Researcher: A phenylalanine on a loop, with acidic residues close by, marks the site on our target, a DUF5615 family PIN-like protein from Saprospirales. The binder is a nanobody, numbered sequentially rather than by an antibody scheme.

The target sequence is MLKFVVDTQLPRKLSDKLDELGADSIHVSHYLAGHLFDDIEIKEIAIGQDRIIVSKDADFHNHFVLKGSPPKILLLKVGNISNKELLRFIELHYPDIFSFFEQGNNMIVIDRQSIAVYR

The starting nanobody is QVQLVETGGGLVQPGGSLRLSCAASGFIFDDSIMGWARQVPGKGLEWVSYIIKDGPLKYQDSVKGRFTISRDNAKSTVYLQMNSLKPEDTAVYYCATDGYYGRGSKPQPSWGQGTQVTVSS

Structure prediction before any mutation:
Amino acid sequence: MLKFVVDTQLPRKLSDKLDELGADSIHVSHYLAGHLFDDIEIKEIAIGQDRIIVSKDADFHNHFVLKGSPPKILLLKVGNISNKELLRFIELHYPDIFSFFEQGNNMIVIDRQSIAVYR
Amino acid sequence: QVQLVETGGGLVQPGGSLRLSCAASGFIFDDSIMGWARQVPGKGLEWVSYIIKDGPLKYQDSVKGRFTISRDNAKSTVYLQMNSLKPEDTAVYYCATDGYYGRGSKPQPSWGQGTQVTVSS
Repeated sequence: MLKFVVDTQLPRKLSDKLDELGADSIHVSHYLAGHLFDDIEIKEIAIGQDRIIVSKDADFHNHFVLKGSPPKILLLKVGNISNKELLRFIELHYPDIFSFFEQGNNMIVIDRQSIAVYR
Repeated sequence: QVQLVETGGGLVQPGGSLRLSCAASGFIFDDSIMGWARQVPGKGLEWVSYIIKDGPLKYQDSVKGRFTISRDNAKSTVYLQMNSLKPEDTAVYYCATDGYYGRGSKPQPSWGQGTQVTVSS
């Protein structure tokens, strides 16, 4: 069972969708003052609770390139997308996301055309 | 069971100081987010400060430089040192936590009962 922490810029409905798909997901708005968290707080939560960060923010990509895992990262490069389209996108790709993290990858970058995986 | 017990509230003159304490039990304190929120009369609940482990901490802009959050992991206690108090700081102050139980657990946010701080001449 994968565990996620979904950052502020993504909707709470995405976190709910991940739970429906069999994950254990928490949106950062669940925490006191969570809407104010930046990358540092989100990384501490992810490491301390063994959660994969779900984000659109390129700063998490840059952190991984420089310092690696932990934390693990699911980076969504989907641009300006409606919530409905985002939920369908995640539902479509979740089997691959699950498989790639279970195979030992530590970052997954998904856009509308491709999935990139990193150890 | 998560338990949060606030102490240290009271009546103080403008410019004065108070130190709030929150004794915590029933979860892994060292790995939990601890924070303070306040209910200001005529306004909604607003955050004041939080601290994650011994690392990241943040303050609401209106209290920066006047309030200091800290924690003592050996005593499972979080503090809020409040200096240069102003009448607008009058509120019920609540201790809060995510209630972390270890790897594989989902945090359970919890609140204390609150302690009144009144800043008045």

How do they meet?

Modeller: Binder Ile33 and Tyr50 lie against that residue, target Phe37. In CDR2, Tyr50 also hydrogen-bonds to target Glu41, and Lys58 forms salt bridges with target Asp38 and Glu41. CDR3 reaches target Asp19, Tyr31 and Gln49. Every structure and effect here comes from prediction, and none is confirmed by experiment.

Researcher: What does D31G do in the nanobody's CDR1?

Modeller: It is computed to be neutral. The aspartate has no steady partner, and although the glycine backbone hydrogen-bonds to target Gln49, the starting sequence remains the working design.

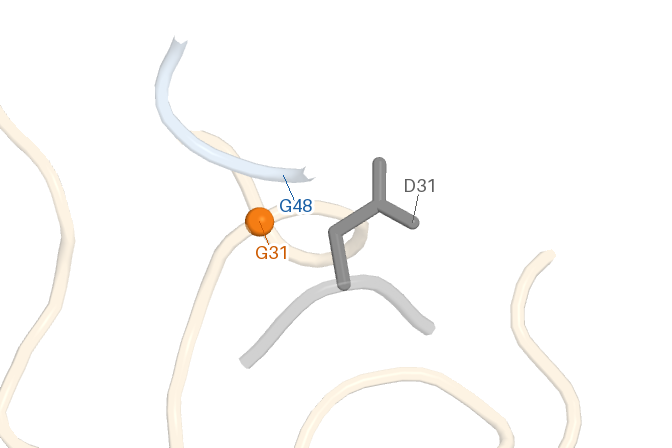
D31G near target Gly48, with the old side chain gray, the new one orange and target residues blue. In every panel, a dashed line is a polar contact in that particular model; the text follows the consensus of the predictions, so the two can differ.

Researcher: And I33W+K58N+R103Y?

Modeller: That set is computed to be unfavorable, and the complex cannot be placed reliably. Tryptophan may crowd Ile33's spot against target Tyr31, Phe37 and Ile45, and asparagine lacks Lys58's charge, but neither can be singled out.

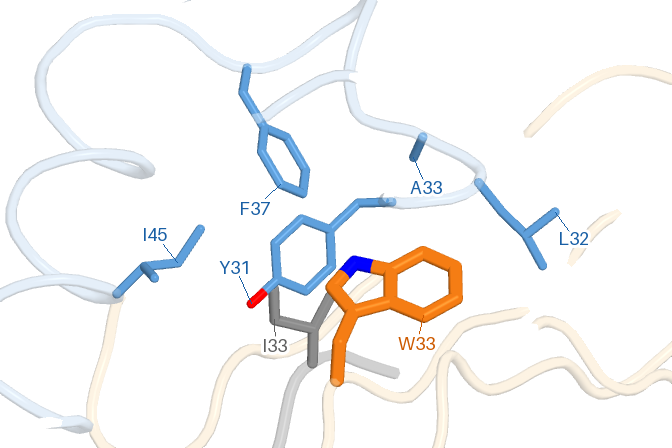
I33W with target Tyr31, Leu32, Ala33, Phe37 and Ile45.

Researcher: What about Y100L+R103P in CDR3?

Modeller: The computed effect is negligible. Tyr100 rests on target Gln49, whereas leucine only grazes it and Ile26. Position 103 has no steady contact either way.

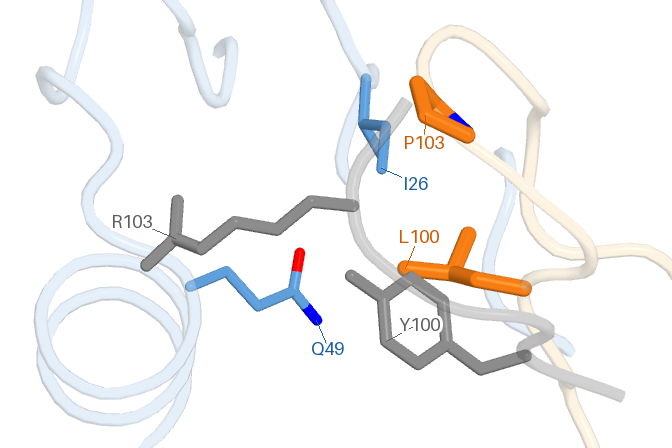
Y100L+R103P with target Ile26 and Gln49, the old binder overlaid on the new pose.

Researcher: How does I33V+K58N fare?

Modeller: It is computed to be neutral. Valine keeps target Tyr31 but loses Phe37 and Ile45, and asparagine gives up the salt bridges. The contacts do not explain why this costs so little.

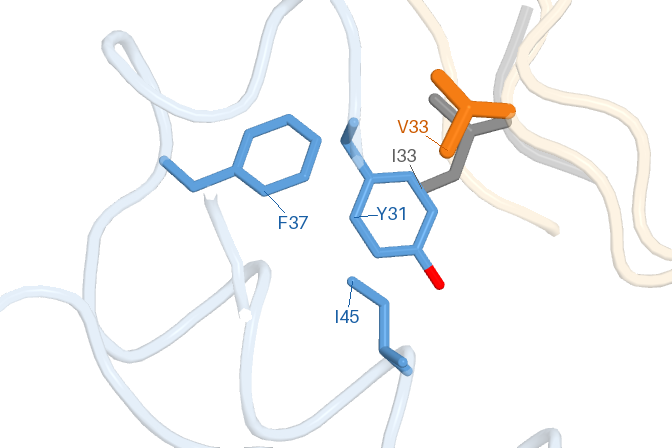
I33V with target Tyr31, Phe37 and Ile45.

Researcher: What about K53F in CDR2?

Modeller: This substitution is computed to be strongly favorable and enters the working design. Lysine merely brushes target Glu44, while phenylalanine settles against Ile45, Gly48 and Gln49. Glycine has no side chain, so it probably leaves room on the helix for a flat ring.

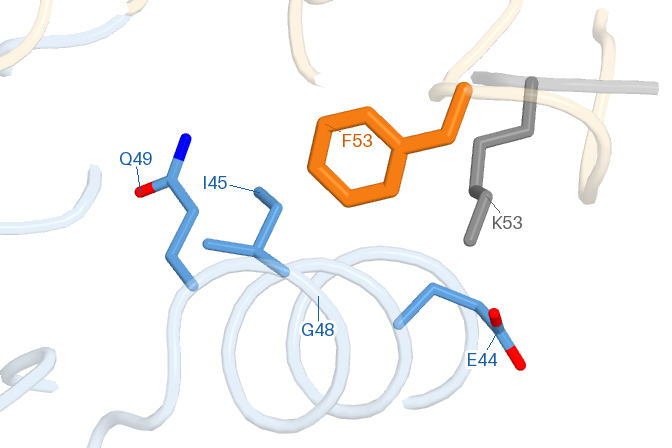
K53F with target Glu44, Ile45, Gly48 and Gln49.

Researcher: And Y50F+D98V+Y100E?

Modeller: Together they are computed to be very unfavorable, with no dependable pose. Phenylalanine lacks the hydroxyl Tyr50 offers target Glu41, and valine replaces Asp98, which hydrogen-bonds to the backbone of target Leu32. Either could matter, as could the new charge at 100.

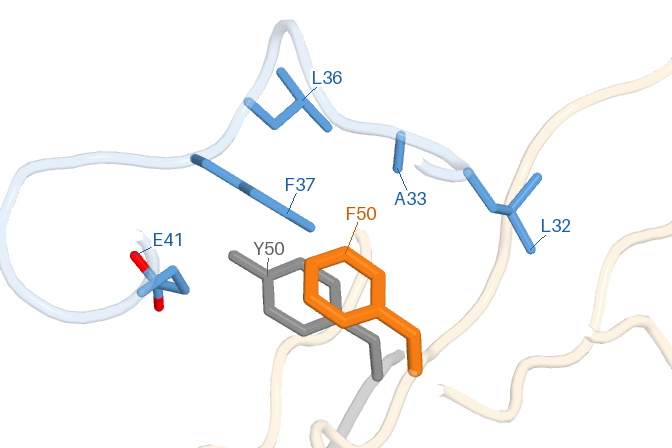
Y50F with target Leu32, Ala33, Leu36, Phe37 and Glu41.

Researcher: What comes of P56T+Y100F?

Modeller: The pair is computed to be unfavorable. Threonine keeps proline's contact with target Glu44 but loses Ile40. Phe100 gains packing against target Ile26 and Gln49, while binder Lys106 and Pro107 each lose an interaction, so the cause is unclear.

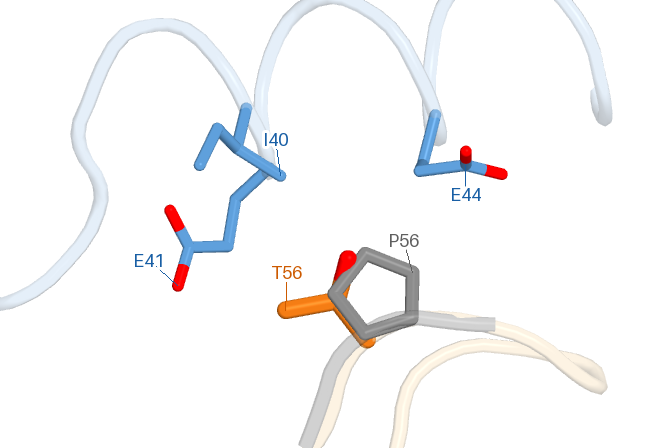
P56T with target Ile40, Glu41 and Glu44.

Researcher: And D31E+P56G+G99A?

Modeller: This variant is computed to be favorable and becomes the working design. Glu31 makes a backbone hydrogen bond to target Gln49. Gly56 trades proline's packing for one to target Glu44, plausibly because glycine has the amide hydrogen that proline lacks. Ala99 has no steady contact, though neighboring Tyr100 now bonds to target Arg51. No substitution is isolated.

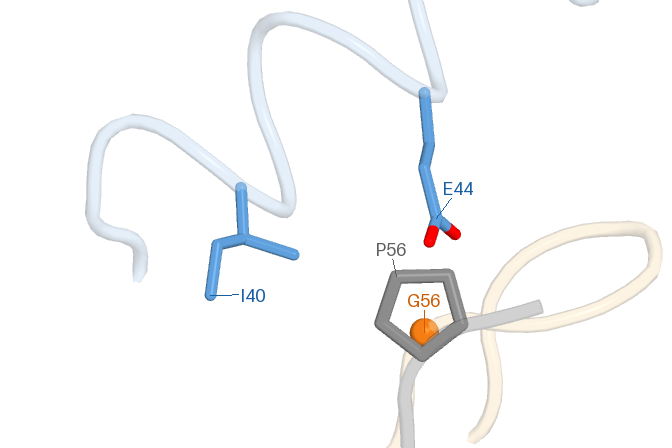
P56G with target Ile40 and Glu44.

Researcher: What does D54K+G56T do?

Modeller: It is computed to be favorable, and both are carried forward. Lys54 gains a backbone hydrogen bond to target Glu44, and removing an aspartate may ease repulsion from this acidic helix. Thr56 keeps its backbone bond to Glu44, adds a side-chain bond, and nestles against target Ile40 and Glu41. Threonine here was earlier part of an unfavorable pair, so context seems to matter.

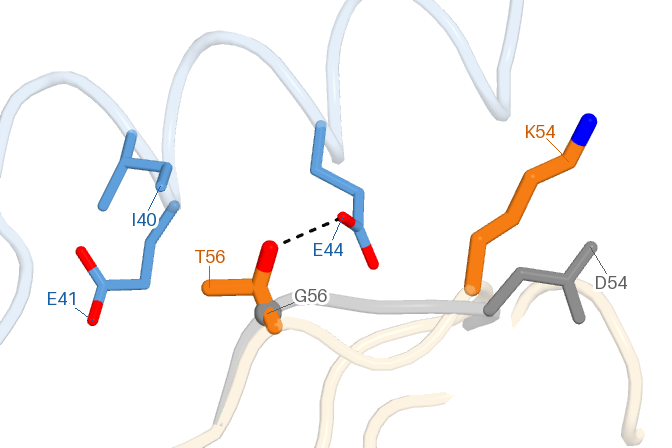
G56T and D54K with target Ile40, Glu41 and Glu44.

Researcher: How about F53K+K54D+Y100V?

Modeller: A strongly unfavorable effect is computed. Restoring Lys53 and Asp54 removes the ring's packing and their backbone bonds to target Glu44, while Val100 loses target Gln49 and Arg51.

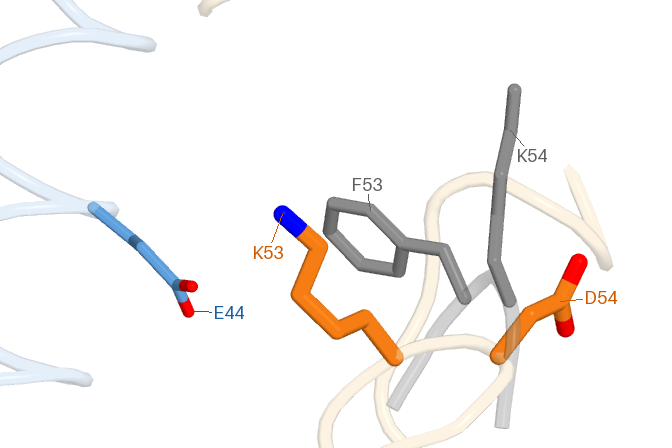
F53K and K54D with target Glu44, the old binder overlaid on the new pose.

Researcher: And F53Y alone?

Modeller: It is computed to be unfavorable. Tyrosine keeps the ring's contacts and even adds a hydrogen bond to target Gln49, so the contacts offer no explanation. Perhaps stripping water from the hydroxyl costs more than the bond returns.

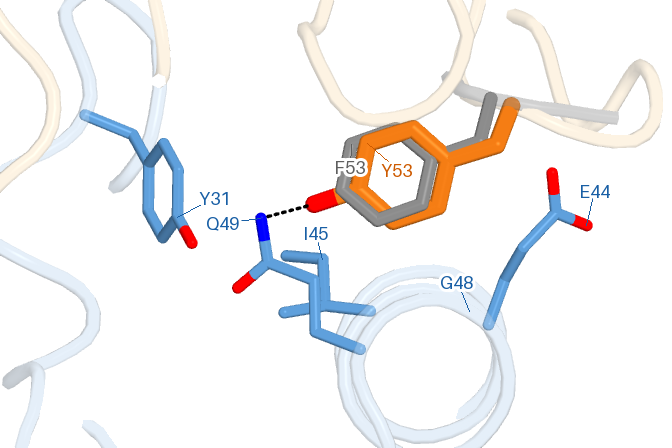
F53Y with target Tyr31, Glu44, Ile45, Gly48 and Gln49.

Researcher: What about Y50R+A96Y+P109E?

Modeller: They are computed to make little difference, so the working design stands. Arg50 loses target Ala33 and Leu36 but keeps Phe37 and forms a salt bridge with Glu41. Tyr96 gains packing against target Leu32 as Glu109 gives it up, so the changes may cancel.

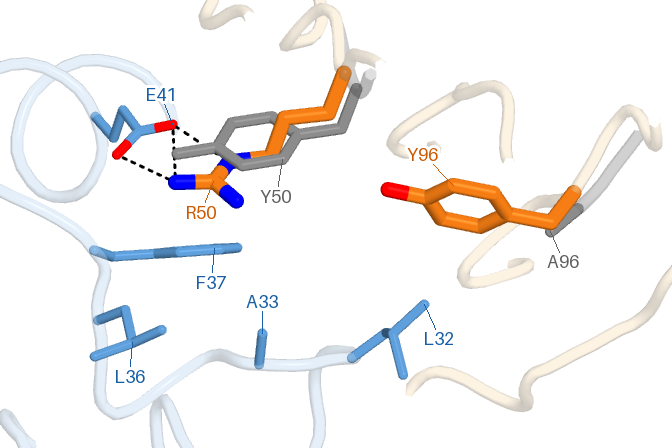
Y50R and A96Y with target Leu32, Ala33, Leu36, Phe37 and Glu41.

Researcher: And F53D+S105Y?

Modeller: That is computed to be highly unfavorable. Aspartate abandons the ring's patch and puts a negative charge beside target Glu44, which loses its bonds from the backbone at binder positions 53 to 55. Tyr105, like serine, hardly meets the target, making Asp53 the likelier cause.

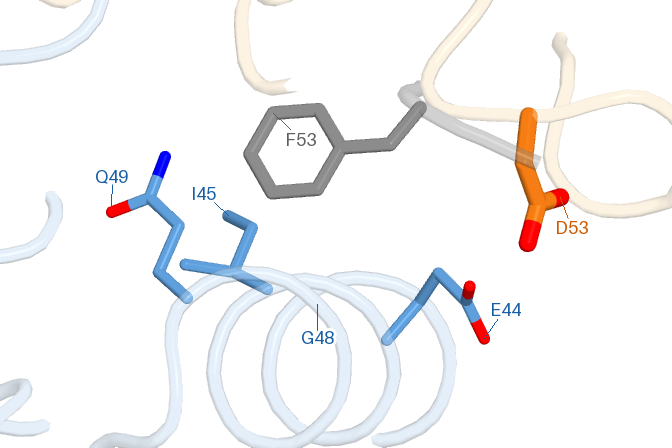
F53D with target Glu44, Ile45, Gly48 and Gln49.

Researcher: What happens with Y50W+Y100L?

Modeller: The pair is computed to be very unfavorable. Trp50 lies against target Leu32 and Ala33, losing Phe37 and Glu41, and Leu100 cannot hydrogen-bond to target Arg51. Leu100 was tolerated in an earlier variant, but before that bond had formed, so both remain suspects.

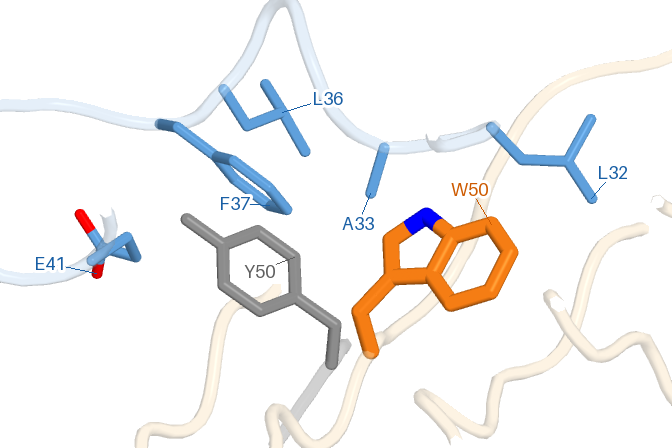
Y50W with target Leu32, Ala33, Leu36, Phe37 and Glu41.

Researcher: And F53L by itself?

Modeller: It is computed to be markedly unfavorable. Leucine still reaches target Ile45, Gly48 and Gln49, but its backbone bond to Glu44 is gone, as is binder Lys58's bond to target Leu36. Hydrophobicity alone seems insufficient, and the ring's shape may help seat the loop.

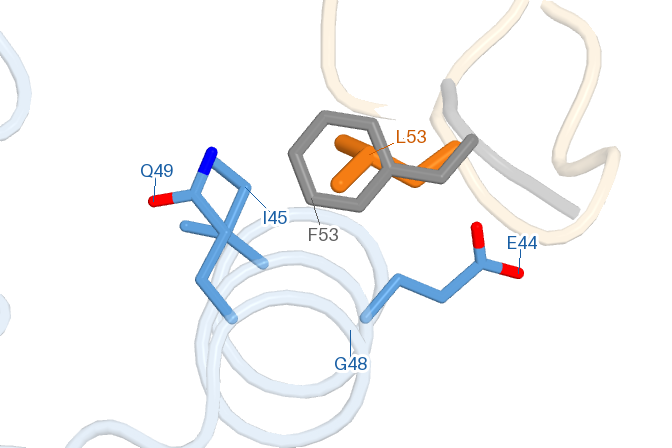
F53L with target Glu44, Ile45, Gly48 and Gln49.

Researcher: How does I52R+R103Y+P107F fare?

Modeller: The computed effect is strongly unfavorable, and the docking is too uncertain to read. Ile52 normally fits against target Phe37, Glu41 and Glu44, Arg103 against Met1, and Pro107 against Ile26, His30 and Tyr31. Bulkier residues at 52 or 107 may not fit.

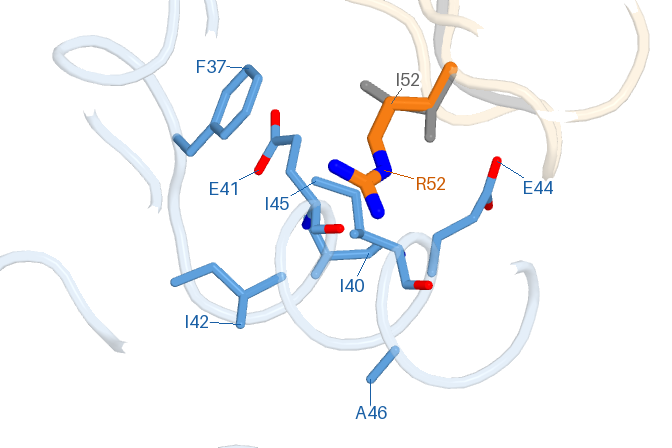
I52R overlaid on the earlier design's pose, with target Phe37 and the stretch around Glu41 and Glu44.

Researcher: What about T56M+D98L?

Modeller: These are computed to be highly unfavorable. Methionine retains packing but loses threonine's hydrogen bonds to target Glu44. Leu98 still bonds to target Leu32, through its own backbone, but leaves Tyr31. The polar side chains probably supply something that nonpolar bulk cannot.

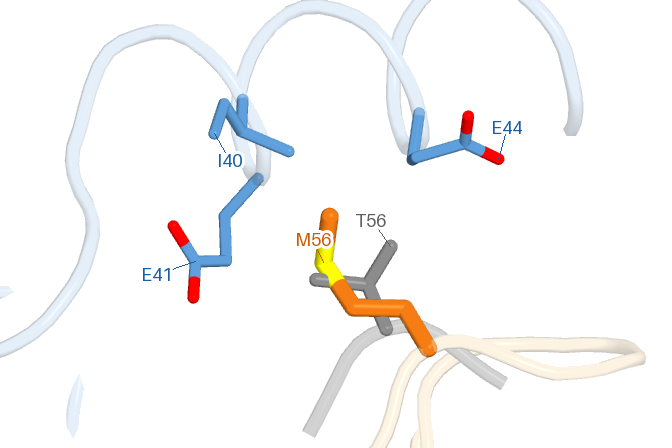
T56M with target Ile40, Glu41 and Glu44.

Researcher: And Y50L+K54V+G55A?

Modeller: This set is computed to be very unfavorable. Of tyrosine's partners, Leu50 keeps only target Ala33. Val54 and Ala55 lose the backbone bonds to target Glu44, perhaps because the turn needs glycine's flexibility at 55.

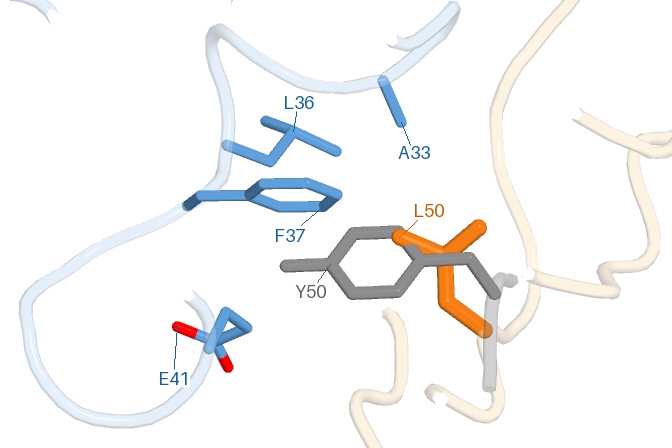
Y50L with target Ala33, Leu36, Phe37 and Glu41.

Researcher: What does T56N+Y100E do?

Modeller: It is computed to be strongly unfavorable. Asparagine hydrogen-bonds to target Glu41 instead of Glu44 and loses Ile40. Glu100 only skims target Gln49 and Arg51, despite the arginine's opposite charge.

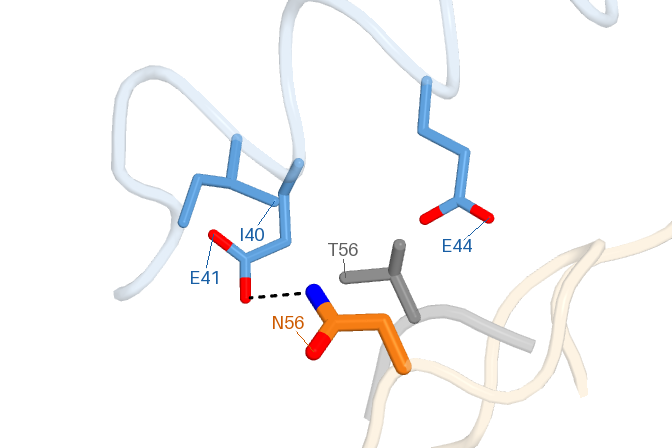
T56N with target Ile40, Glu41 and Glu44.

Researcher: Which design comes out best, and what does this target want?

Modeller: The best carries D31E+K53F+D54K+P56T+G99A. It is computed to be far more favorable than the start, with a confidently predicted interface.

Its sequence is QVQLVETGGGLVQPGGSLRLSCAASGFIFDESIMGWARQVPGKGLEWVSYIIFKGTLKYQDSVKGRFTISRDNAKSTVYLQMNSLKPEDTAVYYCATDAYYGRGSKPQPSWGQGTQVTVSS

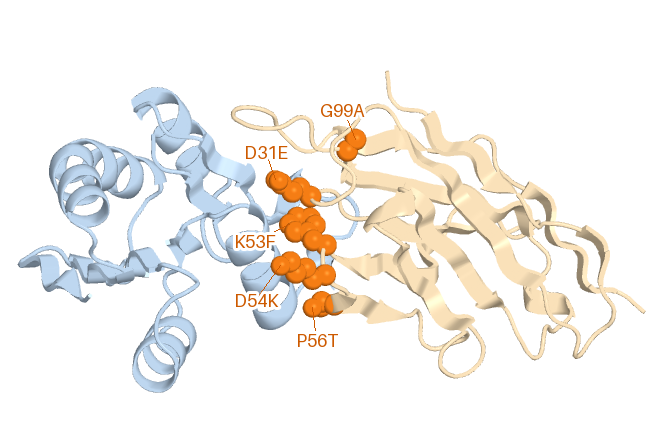
The final complex, target pale blue and binder pale orange, with side chains that differ from the start as orange spheres.

Modeller: The predictions most clearly favor phenylalanine at binder position 53, over target Ile45, Gly48 and Gln49. Lysine, tyrosine and leucine each do worse there. They also favor a CDR2 turn whose backbone, from 53 to 56, hydrogen-bonds to target Glu44, with Lys54, Gly55 and the small hydroxyl-bearing Thr56.

The remaining preferences are less certain, because they rest on combined substitutions. Position 50 seems to need both packing against target Phe37 and a polar link to Glu41, as tyrosine or arginine provides. Compact Ile52 and Pro107, Asp98 at target Leu32, and Tyr100 reaching target Arg51 appear worth keeping, while Ile33 and Lys58 tolerate valine and asparagine in the starting design. The predictions argue against negative charge near target Glu44, extra bulk in snug positions, and trading the interface's hydrogen bonds for nonpolar contact.